An exposed tryptophan among polar loops poses a double problem: a binder must cover a greasy ring while finding hydrogen-bond partners for the groups around it. A nanobody faced such a site on a DUF3293 domain-containing protein from Vibrio. All structures and outcomes here were computed, and none was confirmed by experiment.

Target sequence: MRKYQINDWLWQAYASTHFVFSLPFPSPEFSIITAWNPQSCRLSYRENRANNEQLCQQFNSYPWAPVLAGDAAFEWVEESFAVAICLELALNLGRKFEQNAIFYVQNETVFLHSCIDSRCDELGVLSERIYVSG

Starting nanobody: QVQLVESGGGLVQAGGSLRLSCAASGSPLSNYSVGWYRQAPGKQRELVAAITYFGAIYYADSVKGRFTLSRDNAKNTVYLQMNSLKPEDTAVYYCNVETGGDYWGQGTQVTVSS

Predicted complex (target, then binder):
């Protein structure tokens, strides 16, 4: 049985992700996680909303806020959460909701972490990953 | 489970064009990430072009500017338009979805004569 690994071209697409926050998230460390499109399979908006409701229930008392995550042109967008939880818990949630990867922000630096294996890439400063139209 | 059938291959002179088709049944192909791969005799299978379920497109350096990947959702088909073909493009071409499985069909043969 072949062990699944994220194809390099798909990983690079994740690494190009940009974000929209309504307000700056007030934690120096937090995760950006979604439950949209599990197993990299596109679902309807209704299904994705239901998945995110289940994910959000796992945040309990941890501070969280909605975040949009999308490609650099924001032509594709997934509704996501910024949540002040440690990396280990974030990875566990990512795996529970069948996500390939999650983002972790530490002291303004964004990291892309695989939920499948130990792969991790530093993506640079969060402010350079904020989507600005026009 | 998505079933994929490749077609559109053939014999063409160098500099010519072909359009390959990857037709799906069972599920909408637009919900998946899809890759085109090729394998020449005695060589490893290699990625040629891919489109993610969210629309990002990748091309191998060897085909950039010559090959164009597109999707027709109404026909549940992904196309690979291959222009300015070279003898080095000769291979069996396969399409595959990004899933947990590793299933490959018969592919479609492309032969480019010099």

Numbering runs sequentially along each chain, without an antibody scheme. Each variant was compared with its parent, the best design up to that point.

## P28I and F54W

Pairing P28I in CDR1 with F54W in CDR2 was predicted to be beneficial, and both were kept. Position 28 made no lasting contact either way. The larger ring at 54 still lay against the target's Tyr14 and Trp76 but traded Ala13 for Leu10, while binder Tyr53 gained packing on target Arg42. Trp54 seemed the likelier contributor, though this variant could not separate the swaps.

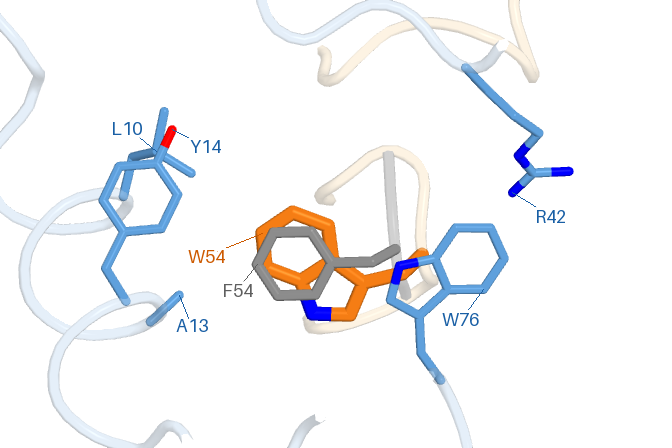
F54W, with the old side chain gray, the new one orange, and target Leu10, Ala13, Tyr14, Arg42 and Trp76 blue. The close-ups each come from a single predicted structure, whose polar contacts are dashed; the text follows the consensus of the predictions, so the two can differ.

## E98D

Computed binding went up with E98D in CDR3, which was carried forward. Glutamate had hydrogen-bonded to target Tyr4 and rested on Trp9; aspartate bonded to both Tyr4 and Asn7 and rested on Tyr4. Binder Tyr37 and Thr99 also gained hydrogen bonds, so a fuller polar network probably helped.

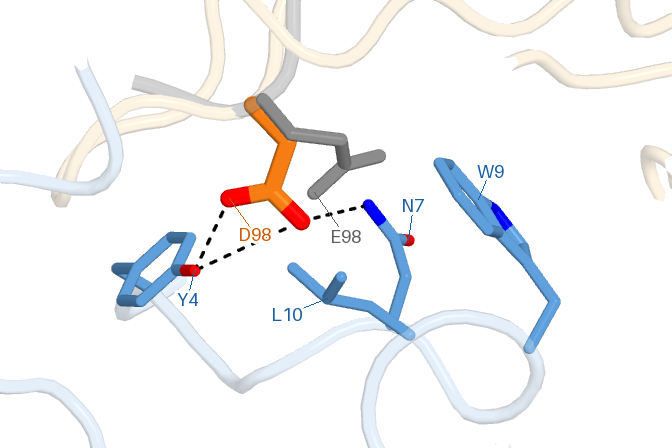
E98D beside target Tyr4, Asn7, Trp9 and Leu10.

## G100R

The CDR3 swap G100R was predicted to be neutral, and the parent stayed. Glycine had only grazed target Tyr4 and Gln39. Arginine packed against both and hydrogen-bonded to the target's Asn100 and the backbone of its Glu98 and Gln99. The cost of ordering a long, well-hydrated side chain may have cancelled these gains.

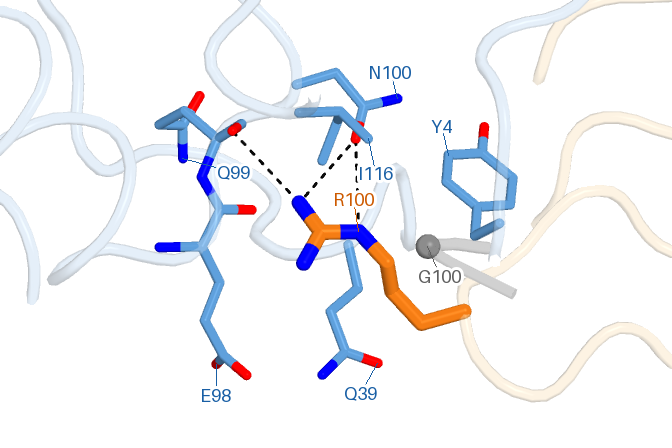
G100R with target Tyr4, Gln39, Glu98, Gln99 and Asn100.

## S33N

With S33N in CDR1, computed binding went up sharply, making this the new parent. Asparagine kept serine's contact with target Trp9 and added a hydrogen bond to Ser40, its longer reach apparently linking the helix to a nearby loop. Binder Tyr53 and Gly100 gained bonds to target Asn37 and Gln39, respectively, while binder Asp98 left target Tyr4 for a salt bridge with Lys3.

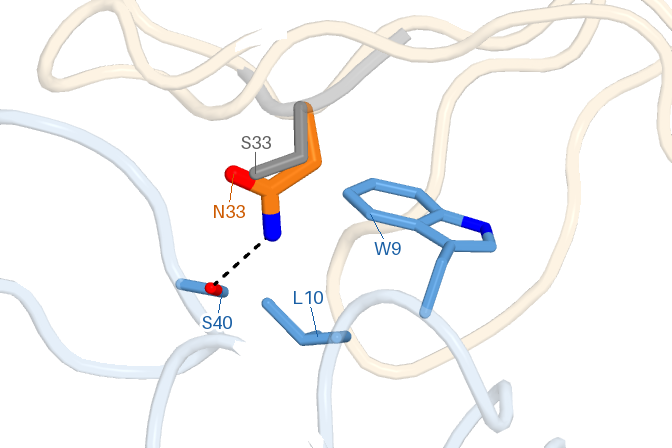
S33N near target Trp9, Leu10 and Ser40.

## Y32G

Y32G, also in CDR1, was predicted to be deleterious and was dropped. Tyrosine had leaned on target Cys41, whereas glycine merely brushed Ser40, and binder Asp102 lost a salt bridge to target Lys3. Removing the ring probably cost packing and may have loosened the loop.

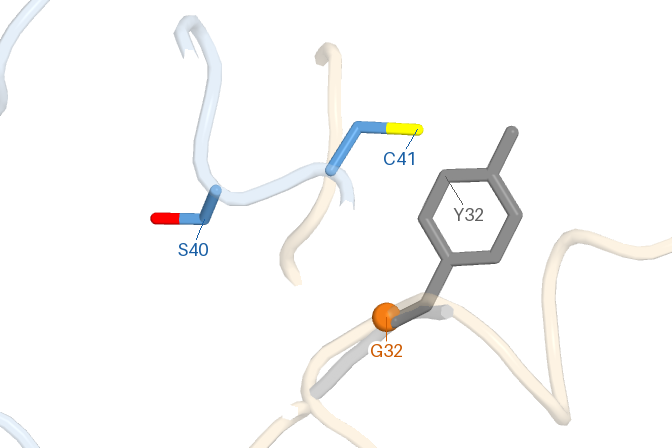
Y32G alongside target Ser40 and Cys41.

## I51V

I51V in CDR2 left computed binding about level and was not adopted. Both side chains had only marginal contact with target Trp9, so the missing carbon presumably mattered little.

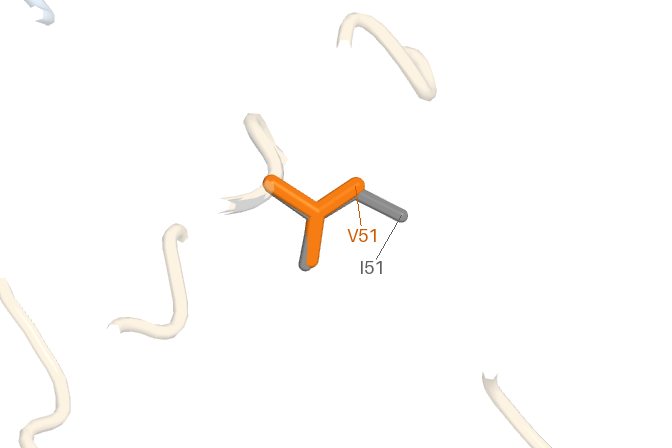
I51V, with no target residue near enough to draw.

## A50M and W54T

Together, the CDR2 swaps A50M and W54T were predicted to be strongly deleterious, and the parent stood. Ala50 had sat against target Trp9, and binder Trp54 against target Ala13, Tyr14 and Trp76, but the variant could not be placed reliably. Crowding by methionine or loss of the aromatic surface could each have been responsible.

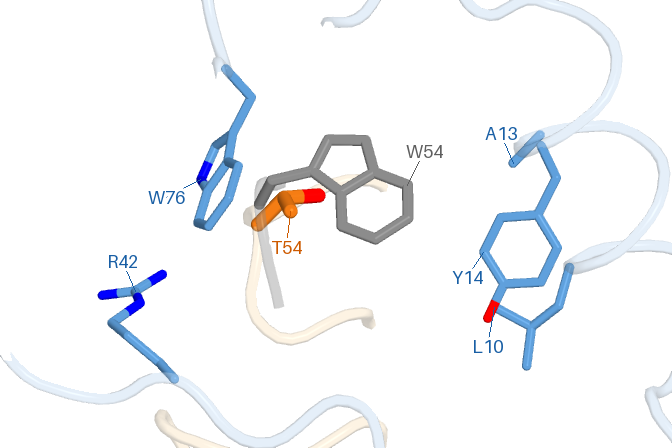
W54T among target Leu10, Ala13, Tyr14, Arg42 and Trp76.

## Y53Q and D98R

Combining Y53Q in CDR2 with D98R in CDR3 sent computed binding far down, and neither was kept. No trustworthy pose emerged. Glutamine removed a ring that had engaged target Asn37, Ser40, Arg42, Trp76 and Glu78, while arginine reversed the charge facing target Lys3. Either could plausibly have disrupted the interface.

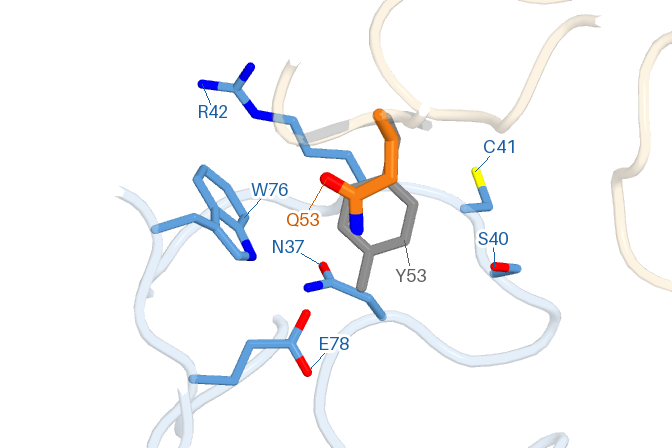
Y53Q laid onto the parent's pose, with target Asn37, Ser40, Arg42, Trp76 and Glu78.

## T52A and D98Q

T52A in CDR2 with D98Q in CDR3 was predicted to be beneficial, and both entered the parent. Alanine preserved threonine's contact with target Trp9. Glutamine gave up the salt bridge to target Lys3 but lay along Tyr4, Ile6 and Asn7, bonding to Asn7's side chain and the backbone of Gln5 and Asn7. Binder Asn96 also gained a bond to target Asn7. An amide both donates and accepts hydrogen bonds, which may suit this loop, although neither swap was tested alone.

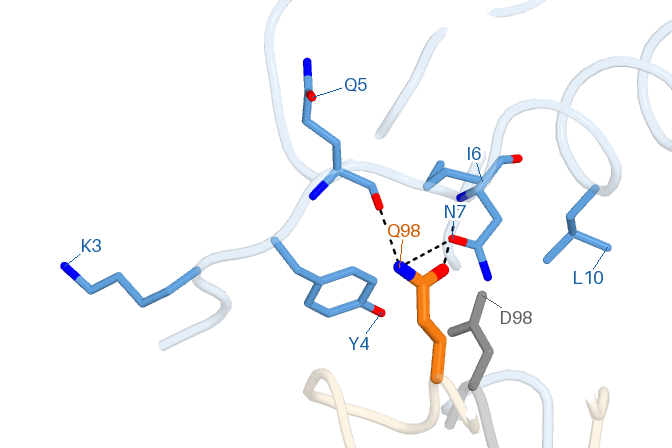
D98Q with target Lys3, Tyr4, Gln5, Ile6 and Asn7.

## A52L and Y53N

Computed binding went down steeply with A52L and Y53N in CDR2, so both were discarded. Formerly on target Trp9 and around Trp76, these positions moved in a different pose: Leu52 met target Leu23, and binder Asn53 bonded to the target backbone at Asn60, Tyr62 and Trp64. Those contacts probably reflected displacement from the original site.

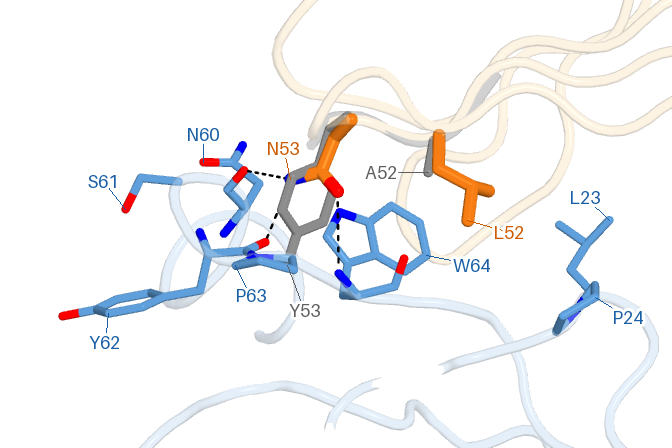
Y53N and A52L, with the parent laid onto the variant's pose near target Leu23, Asn60, Tyr62 and Trp64.

## W54F

The CDR2 reversion W54F was predicted to be deleterious, so tryptophan stayed. Phenylalanine retained target Leu10, Ala13 and Trp76 and even added Tyr14. However, binder Asn33 lost target Trp9 and Ser40, and binder Tyr53 lost its bond to target Asn37. The larger ring appeared to help position other interface residues.

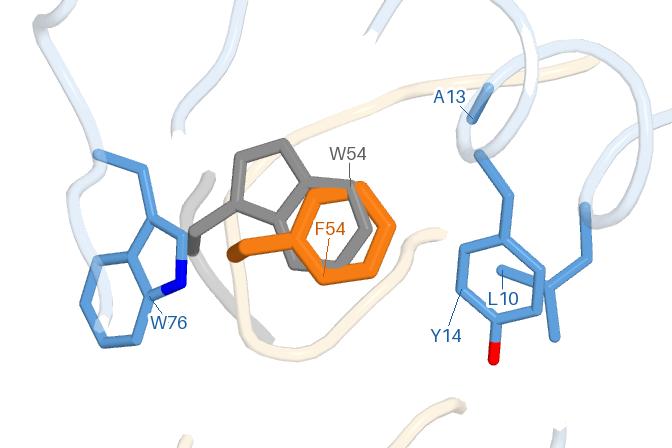
W54F amid target Leu10, Ala13, Tyr14 and Trp76.

## Y53N

Alone, Y53N in CDR2 drove computed binding far down and was rejected. The nanobody again shifted, with Asn53 against target Pro63 and Trp64. A small amide presumably could not reproduce tyrosine's ring packing together with its bonds to target Asn37 and Glu78.

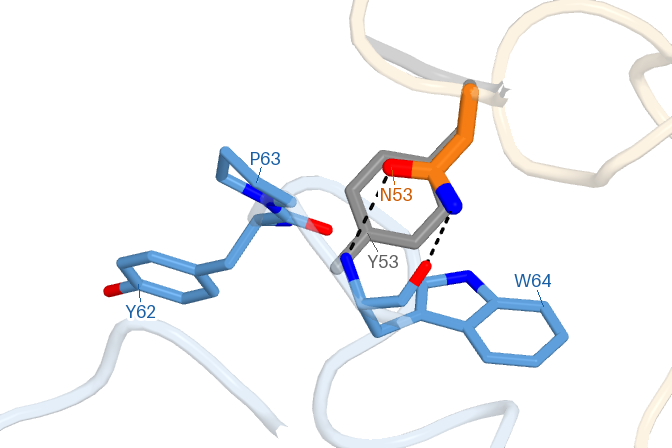
Y53N, with the parent overlaid on the variant's pose beside target Tyr62, Pro63 and Trp64.

## Y53H and G100S

Y53H in CDR2 plus G100S in CDR3 was predicted to be highly deleterious, leaving the parent unchanged. The variant had no dependable placement. Histidine, though aromatic, may have fallen short of target Glu78, while serine may have strained the loop where glycine had skimmed target Tyr4 and Gln39. Their effects could not be separated.

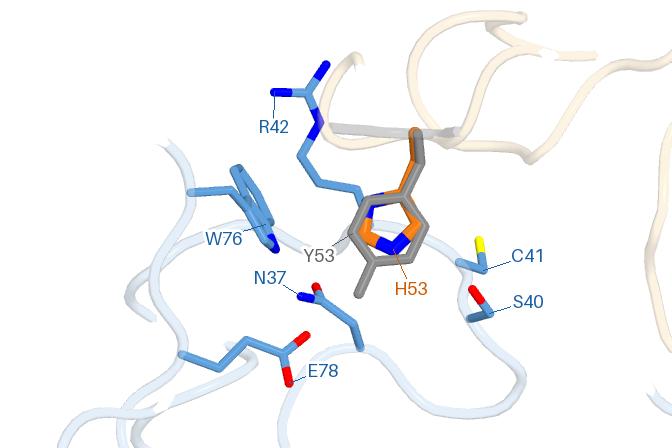
Y53H with target Asn37, Ser40, Arg42, Trp76 and Glu78.

## N96T and D102N

After the CDR3 swaps N96T and D102N, computed binding went down greatly, and neither was retained. Threonine lost the hydrogen bond to target Asn7, and position 102 left target Tyr4 for a faint contact with Asn7. Either the missing bond or the missing charge might have weakened the predicted hold on this loop.

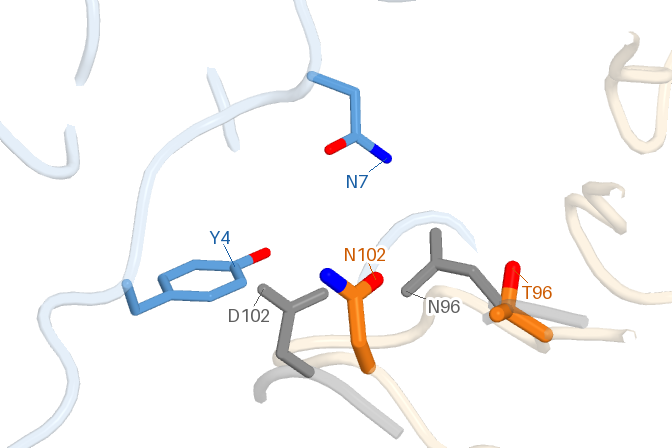
D102N and N96T near target Tyr4 and Asn7.

## D102V

D102V in CDR3 was predicted to be severely deleterious and was set aside. Valine still touched target Tyr4, but binder Asn96 lost its bond to target Asn7, and binder Gln98 its bond to that residue's backbone. Binder Arg71 also came near the like-charged target Arg42. Aspartate may therefore have organized the surrounding polar contacts.

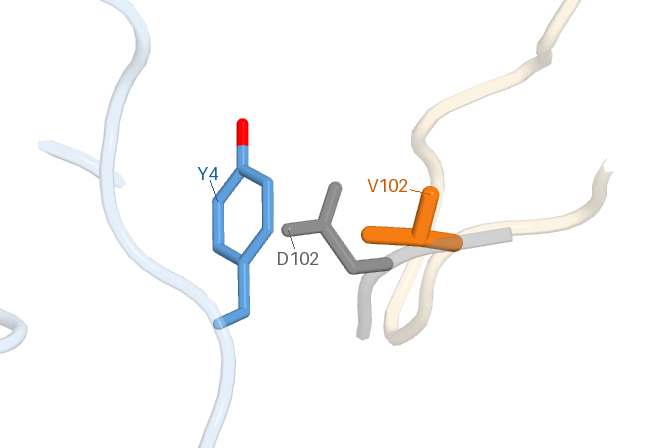
D102V next to target Tyr4.

## N33Q and A50K

N33Q in CDR1 with A50K in CDR2 brought computed binding down markedly, and the parent remained. Both original residues had flanked target Trp9, with binder Asn33 also reaching target Leu10 and Ser40. Longer side chains may have crowded the tryptophan, but without a credible pose the cause stayed uncertain.

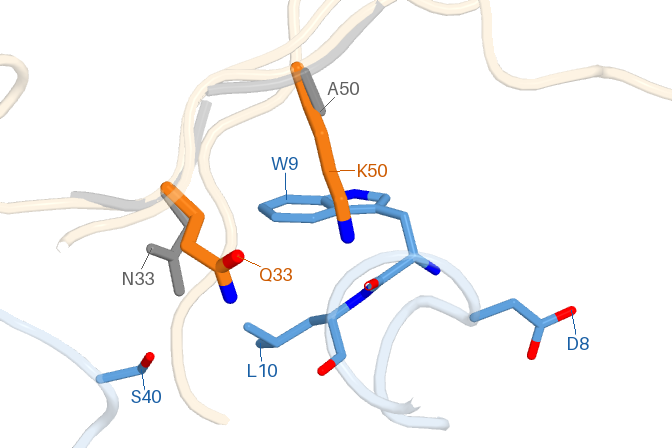
N33Q and A50K laid onto the parent's pose, with target Asp8, Trp9, Leu10 and Ser40.

## The resulting design

The best design carried P28I, S33N, T52A, F54W and E98Q, and its computed binding was far above that of the start, with a confidently predicted interface.

Final sequence: QVQLVESGGGLVQAGGSLRLSCAASGSILSNYNVGWYRQAPGKQRELVAAIAYWGAIYYADSVKGRFTLSRDNAKNTVYLQMNSLKPEDTAVYYCNVQTGGDYWGQGTQVTVSS

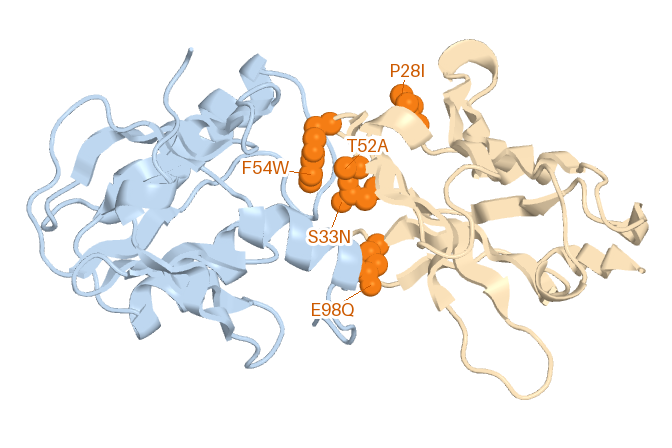
The whole complex, with the target pale blue, the binder pale orange and side chains that differ from the start as orange spheres.

The predictions favored enclosing target Trp9 with the binder's Leu47, Tyr58 and small residues at 50 and 52, while binder Asn33 bridged to target Ser40. They favored two aromatics in CDR2: Tyr53, combining ring packing with bonds to target Asn37 and Glu78, and Trp54, covering target Leu10, Ala13 and Trp76. In CDR1, Tyr32 was preferred to glycine against target Cys41. Along the target loop from Tyr4 to Asn7, the favored binder residues were polar: Asn96, Gln98 and Asp102.

The clearest things to avoid were shrinking the aromatics at binder positions 32, 53 and 54 and making 102 hydrophobic. Added bulk at 50 and 52 also looked risky, though it was tested only in pairs. Extra contacts alone, as with binder Arg100, did not ensure higher computed binding.